# Side-chain choices in a minibinder against a bacterial effector binding domain

The site on this target, a bacterial transcription activator effector binding domain-containing protein, mixes aromatic and aliphatic side chains with charged glutamates and lysines. A binder has to cover the nonpolar surface while leaving polar groups with either water or a partner. Here the binder is a 65-residue miniprotein that meets the site with two helices and the loop between them.

Target sequence: METMLEAIKVVFVESANGPEGAGEAFKKLESRLSSLKGRKFYGTFQYPNGPYRACLALEADDDPDLLGLETWMIPGGKYAREKIENWSERLWEIPQVFSVLSQTYQGRVDPDRPRIEFYKSQKELFLLLPIQ

Starting binder sequence: SKLTKEEFLEALKNFMSAVRYFEIVKHITRALNDDGEDEDEAEAKIERAKERLISQLEYLIDNYQ

Structure prediction before any mutation:
């Protein structure tokens, strides 16, 4: 499904080794927070060889300087979006969904924006491919 | 039908990509425990995610010629 995403203000931890460092990036991100409850987490990956960022959406009462984390705007624009229900039980499907989206939208993929993983809850994951 | 060597190696690459999401599951599941689930339920979800990945690997092994 095609959707328009508004840019998202986040704090983040970057992995220079792309997705292989994502776990450590999320671990470091989480270590800076006093509470993770109710927070919105994103993963972004500049495909195929760019950085991965473990991201936390900023809320009005957050202070990035106190968190000791860099800020960023996840780019807005048009994305092809798919949902995975109960995603923790279906992890092998995540790269398959991105592969299918890439083929479906071949020729329209925007190379300048990252792929987005939106960890909405323990039950819902949204995968977003940047398109034109 | 059984996987060729090329198909098995491609599936294994996909599986290794999926394993990194298990590392995310461990951190995110604990963080998102605001769905009213307690810590024991979050840990159970992490264990189920591991079991499902192992089952996928067993499938790949069982289907290689």
């Amino acid at each position: 499904m095609e959707t328009m995403l508004e840019a998202i203000k986040v704090v983040f931890v970057e992995s220079a080794n792309g997705p292989e460092g994502a776990g450590e990036a999320f671990k470091k991100l989480e270590s800076r927070l006093s509470s993770l409850k109710g927070r919105k987490f994103y993963g972004t990956f500049q495909y195929p060889n760019g950085p991965y960022r473990a991201c936390l959406a900023l809320e009005a009462d957050d202070d990035p300087d106190l968190l000791g984390l860099e800020t960023w705007m996840i780019p807005g624009g048009k994305y092809a979006r798919e949902k995975i229900e109960n995603w923790s039980e279906r992890l092998w499907e995540i790269p398959q969904v991105f592969s299918v989206l890439s083929q479906t939208y071949q020729g329209r993929v925007d190379p300048d924006r990252p792929r987005i993983e939106f960890y909405k809850s323990q039950k819902e994951l949204f995968l977003l491919l940047p398109i034109q | 039908s059984k996987l060729t060597k090329e198909e098995f190696l491609e599936a294994l690459k996909n599986f290794m990509s999926a394993v990194r999401y298990f590392e995310i599951v461990k951190h995110i599941t604990r963080a998102l425990n605001d769905d009213g689930e307690d810590e024991d339920e979050a840990e159970a979800k992490i264990e189920r995610a591991k079991e499902r990945l192992i089952s996928q690997l067993e499938y790949l092994i069982d289907n290689y010629q």

All structures and statements about binding here come from computation, not experiment. Each step mutates the reference, meaning the best design so far, and is compared with it. Mutations carry forward only when a variant becomes the new reference.

## Ala18 to Ile

Ala18, on the binder's first helix, sits against target Leu91 and Trp92. With Ile there, predicted binding is weaker. The variant cannot be placed reliably on the target, so its contacts are unknown, but a branched side chain may need more room than this spot offers.

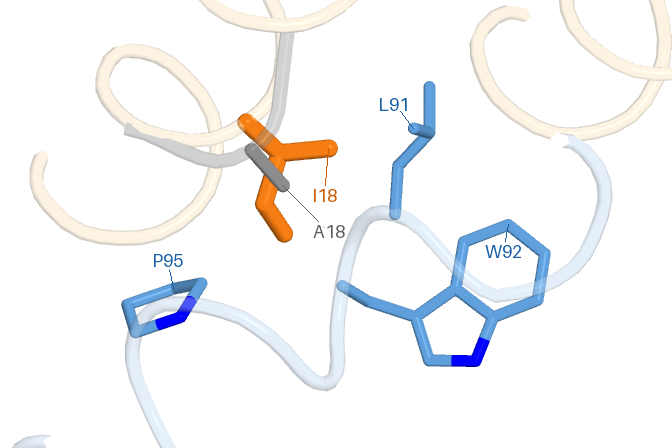
Binder Ala18 to Ile, with the old side chain in gray, the new one in orange and target Leu91, Trp92 and Pro95 in blue. Here and below, any dashes link polar atoms that lie close in one sampled model; some don't hold up in repeat predictions, and the text doesn't count them.

## Arg48 to Lys

On the binder's second helix, Arg48 forms a salt bridge with target Glu89. The Lys variant ranks about the same, and the reference keeps Arg. Lys preserves the salt bridge and also lies against Glu89, suggesting that either positive side chain serves.

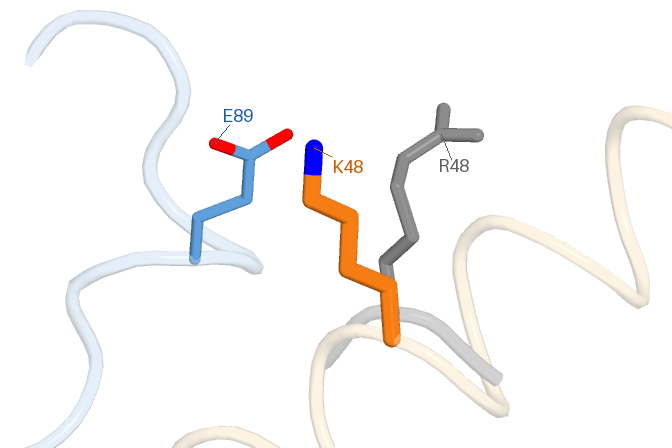
Binder Arg48 to Lys, beside target Glu89.

## Ile28 to Val

Binder Ile28 nestles among target Phe26, Phe41, Trp87 and Tyr119. Shortening it to Val leaves predicted binding essentially unchanged, so Ile stays. Val loses Phe41 but keeps the other rings, and a backbone hydrogen bond forms with target Glu30. This aromatic cluster seems to tolerate a slightly smaller nonpolar group.

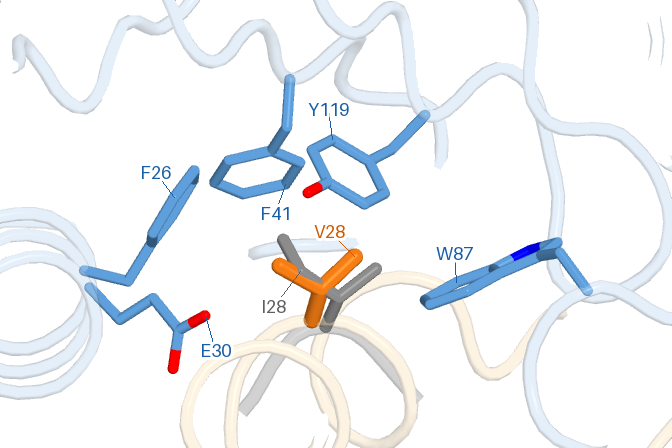
Binder Ile28 to Val, among target Phe26, Glu30, Phe41, Trp87 and Tyr119.

## His27 to Ser and Leu53 to Arg

Binder His27 touches target Lys27 and Glu30, hydrogen bonding to the latter, while binder Leu53 meets target Leu91. The double mutant is predicted to bind far worse. No dependable arrangement of the complex emerges. Removing a ring and putting a charge beside a leucine could each be costly, and this step cannot separate them.

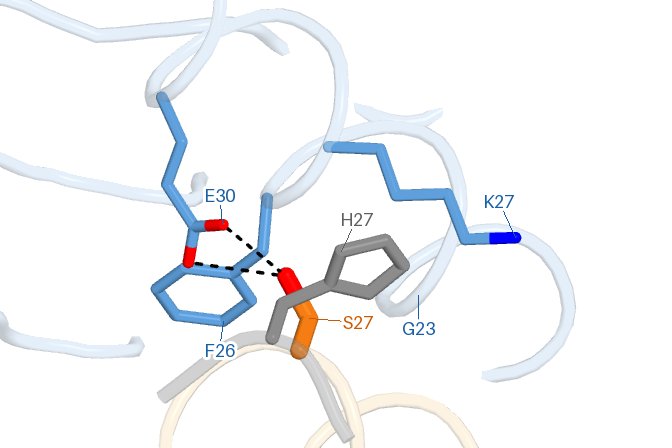
Binder His27 to Ser, with target Gly23, Phe26, Lys27 and Glu30.

## Arg52 to Ile

Binder Arg52 lies along target Glu89 and Trp92 and hydrogen bonds to the Glu89 backbone. Ile ranks about level with the reference and is not carried forward. It touches the same residues without that bond, and binder Asn14 loses its hydrogen bond to the target Trp92 backbone. Nonpolar contact may matter more here than these bonds do.

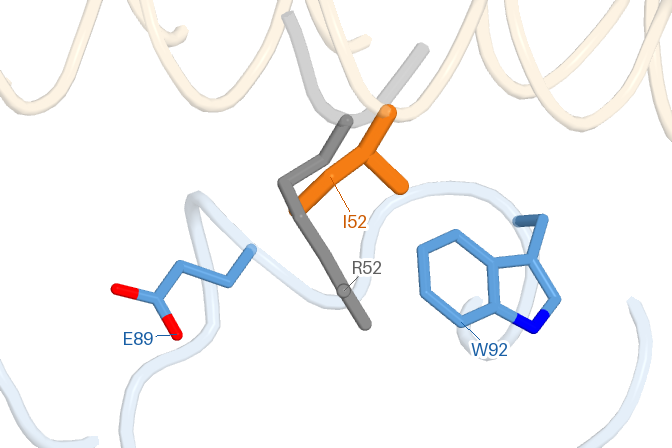
Binder Arg52 to Ile, against target Glu89 and Trp92.

## Tyr21 to Gly

Binder Tyr21 rests on target Ile94 and Glu117 and hydrogen bonds to the glutamate. Predicted binding is far weaker with Gly, and the binder's position becomes uncertain. Losing both ring and hydroxyl probably leaves a gap, and glycine's flexibility may also loosen the helix.

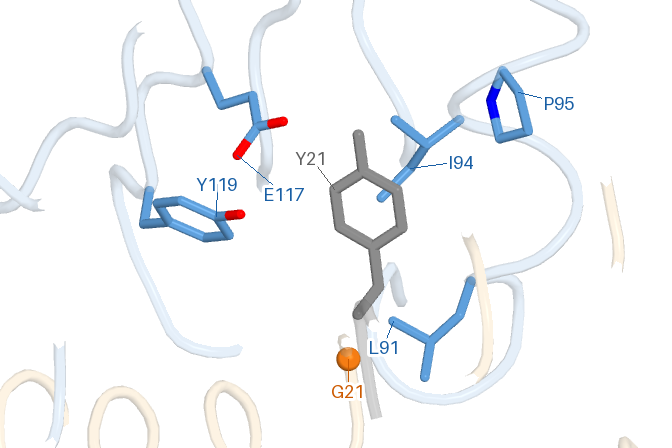
Binder Tyr21 to Gly, with target Leu91, Ile94, Pro95, Glu117 and Tyr119.

## Ile24 to Gly

Binder Ile24 fits against target Ala22, Phe26 and Tyr119. The Gly variant ranks far lower and yields no trustworthy model of the complex. The likely costs are lost hydrophobic burial and a less stable helix.

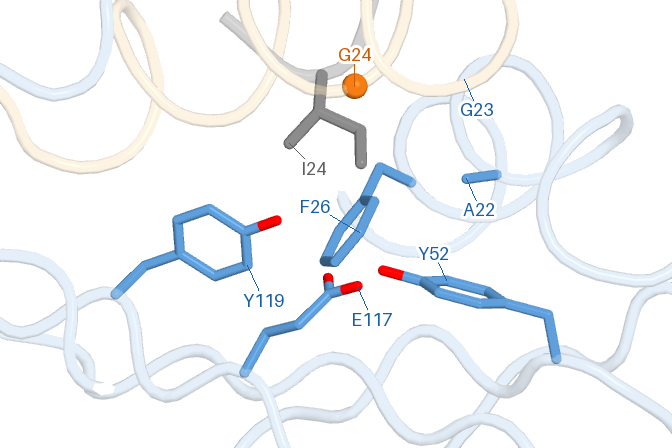
Binder Ile24 to Gly, near target Ala22, Gly23, Phe26, Tyr52, Glu117 and Tyr119.

## Ile28 to Lys and Asp34 to Leu

Binder Ile28 occupies the target's aromatic cluster, while Asp34, in the binder's loop, touches target Lys37 and hydrogen bonds to the target Gly38 backbone. With both mutations, the design is predicted to bind worse. Its placement is too uncertain to show contacts. Burying a lysine charge is a plausible penalty, although the loop mutation may contribute.

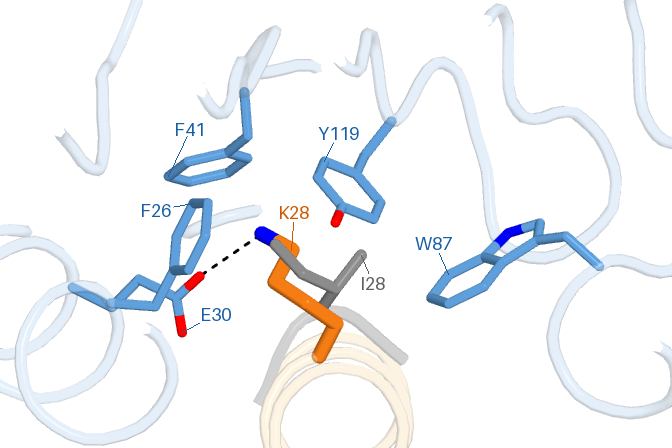
Binder Ile28 to Lys, among target Phe26, Glu30, Phe41, Trp87 and Tyr119.

## His27 to Tyr

Binder His27 lies against target Lys27 and Glu30, with a hydrogen bond to Glu30. Tyr is predicted to bind better, and this variant becomes the reference. The new ring contacts target Gly23 and Lys27 and gives up the Glu30 bond. Binder Lys45 gains contact with target Gln122, while binder Asn14 and Leu32 lose hydrogen bonds. The larger ring may cover this target helix better, since Gly23 has no side chain in the way.

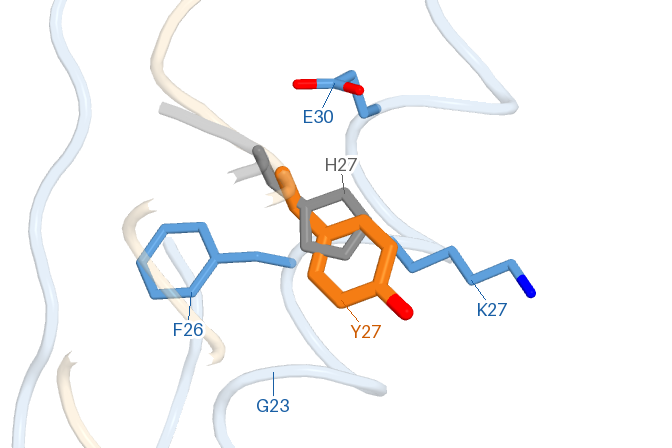
Binder His27 to Tyr, with target Gly23, Phe26, Lys27 and Glu30.

## Ala18 to Glu

Binder Ala18 still faces target Leu91 and Trp92. Glu makes predicted binding far weaker, and no clear bound position emerges. Together with the Ile result, this suggests a tight nonpolar space where bulk is unwelcome and charge adds a further cost.

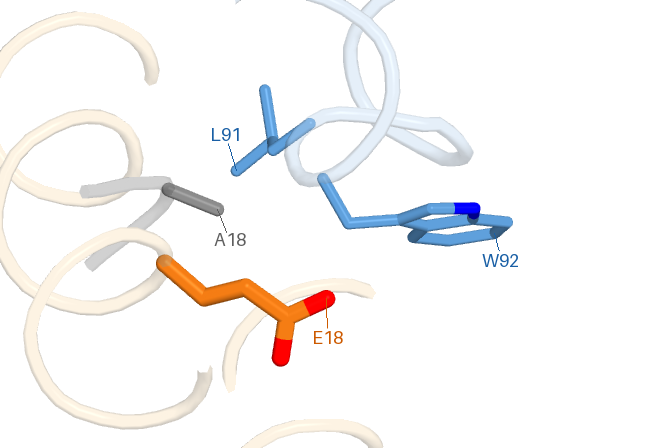
Binder Ala18 to Glu, facing target Leu91 and Trp92.

## Tyr27 to Ser

Binder Tyr27 covers target Gly23 and Lys27. The design ranks lower with Ser in its place. Ser hydrogen bonds to target Glu30 and the target Lys27 backbone, and binder Ala31 and Asp34 gain contact with target Glu30 and Lys37, respectively. These additions apparently do not make up for the lost ring.

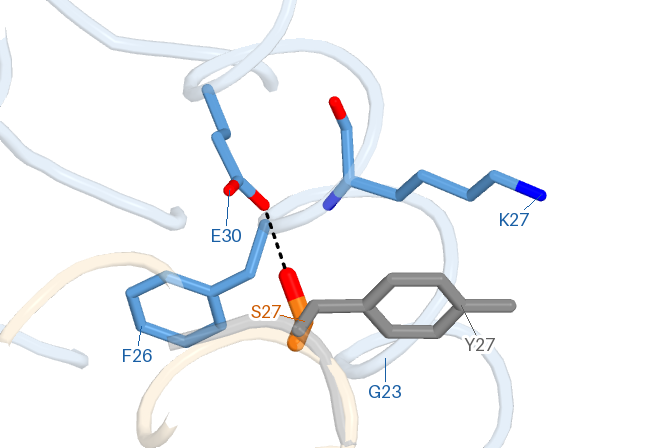
Binder Tyr27 to Ser, with target Gly23, Phe26, Lys27 and Glu30.

## Arg20 to Gln and Asn33 to Pro

Binder Arg20 touches target Pro19, and Asn33 in the binder's loop hydrogen bonds to target Gln122. Predicted binding is stronger with the pair of mutations, and both enter the reference. Gln20 lies against target Glu20, while Pro33 only grazes target Lys37 and Gln122. Binder Leu32 regains its backbone hydrogen bond to Gln122, though binder Lys45 loses its packing there and binder Arg52 its bond to target Glu89. The contacts offer no clear explanation. Proline may stiffen the loop, but neither mutation can be credited alone.

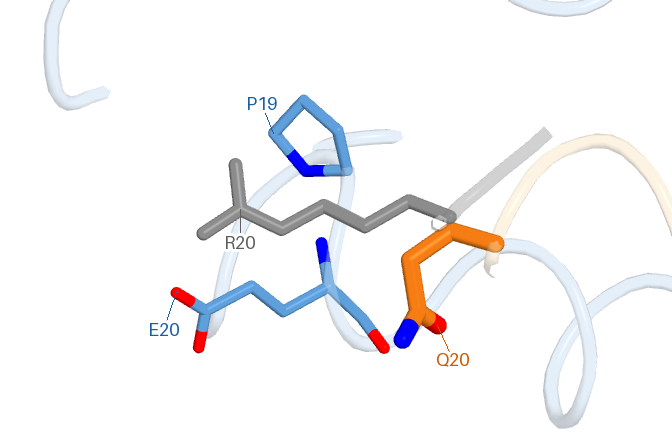
Binder Arg20 to Gln, beside target Pro19 and Glu20.

## Tyr27 to Trp

In the current reference, binder Tyr27 contacts target Phe26, Lys27 and Glu30. The Trp variant is predicted to bind far worse. Trp touches target Phe26, Glu30 and Phe41 and hydrogen bonds to Glu30. Among other shifts, binder Ile28 loses target Phe41, binder Tyr21 loses target Leu91, and binder Thr29 loses its backbone bond to target Gln122. The bulky indole may displace its neighbours from their seats.

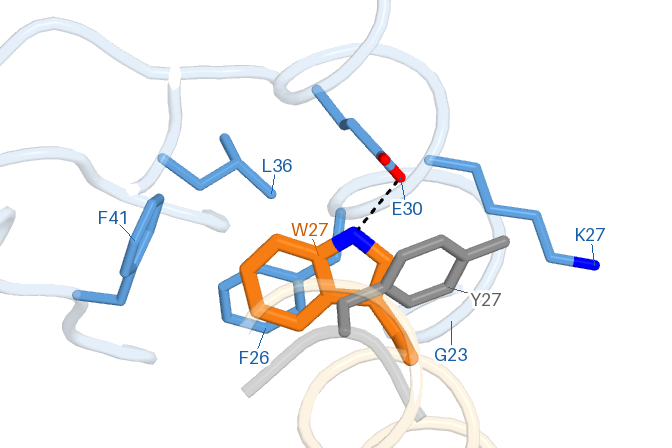
Binder Tyr27 to Trp, with target Gly23, Phe26, Lys27, Glu30, Leu36 and Phe41.

## Gln56 to Asp

Gln56, on the binder's second helix, leans on target Trp92. With Asp, predicted binding is weaker. Asp keeps that contact and adds a hydrogen bond to Trp92, but amid several small rearrangements binder Tyr21 and Arg52 lose packing against target Leu91 and Glu89, respectively. Stripping water from a carboxylate may cost more than the new bond returns.

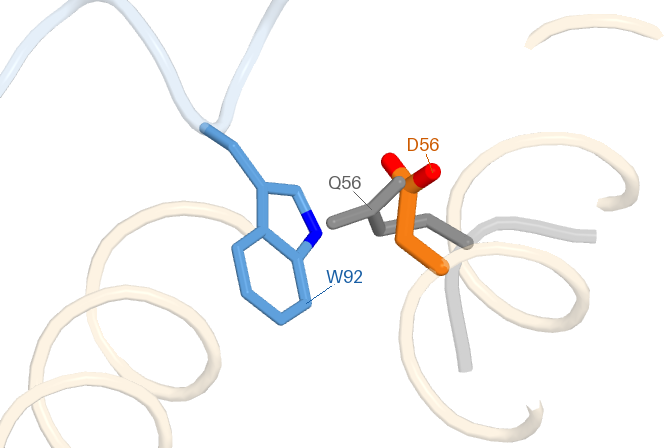
Binder Gln56 to Asp, against target Trp92.

## Thr29 to Met

Binder Thr29 engages the target only through a backbone hydrogen bond to Gln122. The Met variant ranks far higher and becomes the reference. Met keeps the bond and settles against target Trp87 and Gln122. Binder Lys45 recovers its packing on Gln122 and binder Arg52 its bond to target Glu89, while binder Leu32 loses its backbone bond. The long, flexible side chain probably buries surface beyond threonine's reach, and it also suits a helix better.

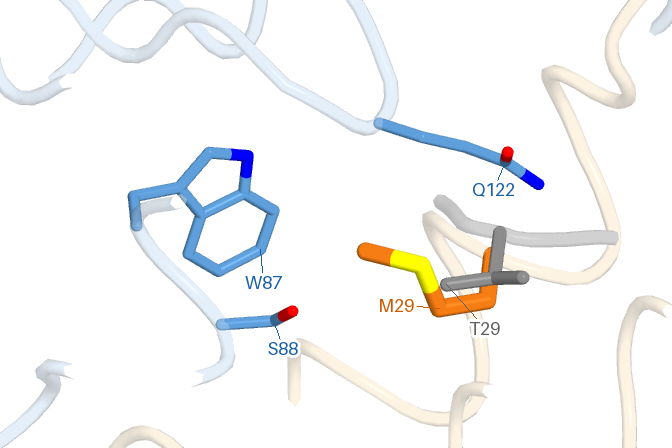
Binder Thr29 to Met, with target Trp87, Ser88 and Gln122.

## Met29 to Ser and Leu32 to His

Binder Met29 rests on target Trp87 and Gln122, and binder Leu32 on target Gly38, Phe41 and Ser121. Mutating both makes predicted binding far weaker. Ser29 scarcely reaches Gln122. His32 loses Phe41, although it hydrogen bonds to the target Arg39 backbone and, through its own backbone, to Gln122. Lost nonpolar contact is the likely cause, with each mutation's share unknown.

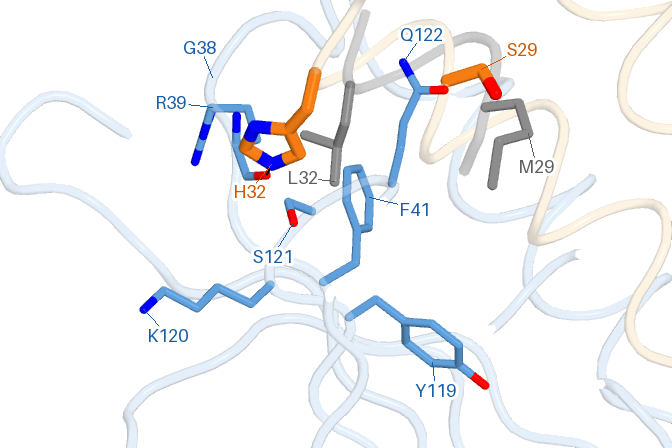
Binder Met29 to Ser and Leu32 to His, near target Gly38, Arg39, Phe41, Tyr119, Lys120, Ser121 and Gln122.

## The final design and what the predictions favor

The best design overall carries Arg20 to Gln, His27 to Tyr, Thr29 to Met and Asn33 to Pro. It is predicted to bind far better than the start, and its interface is modelled with confidence.

Final binder sequence: SKLTKEEFLEALKNFMSAVQYFEIVKYIMRALPDDGEDEDEAEAKIERAKERLISQLEYLIDNYQ

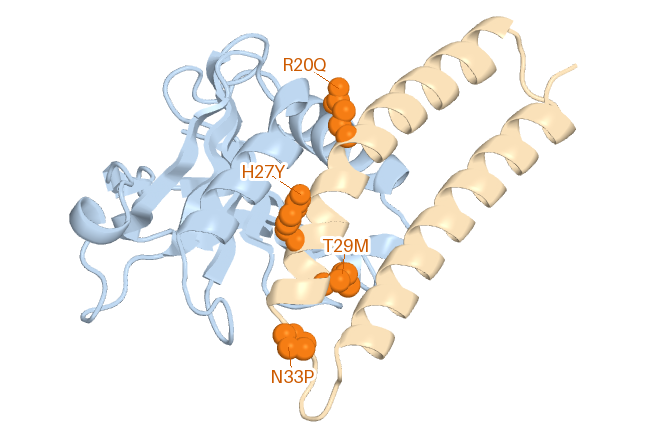
The final complex, with the target in pale blue, the binder in pale orange and side chains that differ from the start as orange spheres.

The predictions favor a closely fitted, largely nonpolar face on the binder's first helix. It has a small Ala18 against target Leu91 and Trp92, Tyr21 reaching target Ile94 and Glu117, and Ile24 on target Phe26 and Tyr119. Binder position 28 takes Ile or Val in the aromatic cluster, and Met29 extends the face to target Trp87. At binder position 27, Tyr is preferred to His, Ser or Trp.

The binder's second helix allows some latitude, with Arg or Lys at 48 and Arg or Ile at 52, though Gln outranks Asp at 56. Binder Gln20 and Pro33 are supported only as a pair, and the case for keeping binder Leu32, Asp34 and Leu53 also rests on double mutants.

The predictions argue against bulk or charge at binder position 18, glycine at 21 or 24, and trading well-fitted nonpolar contact for extra hydrogen bonds.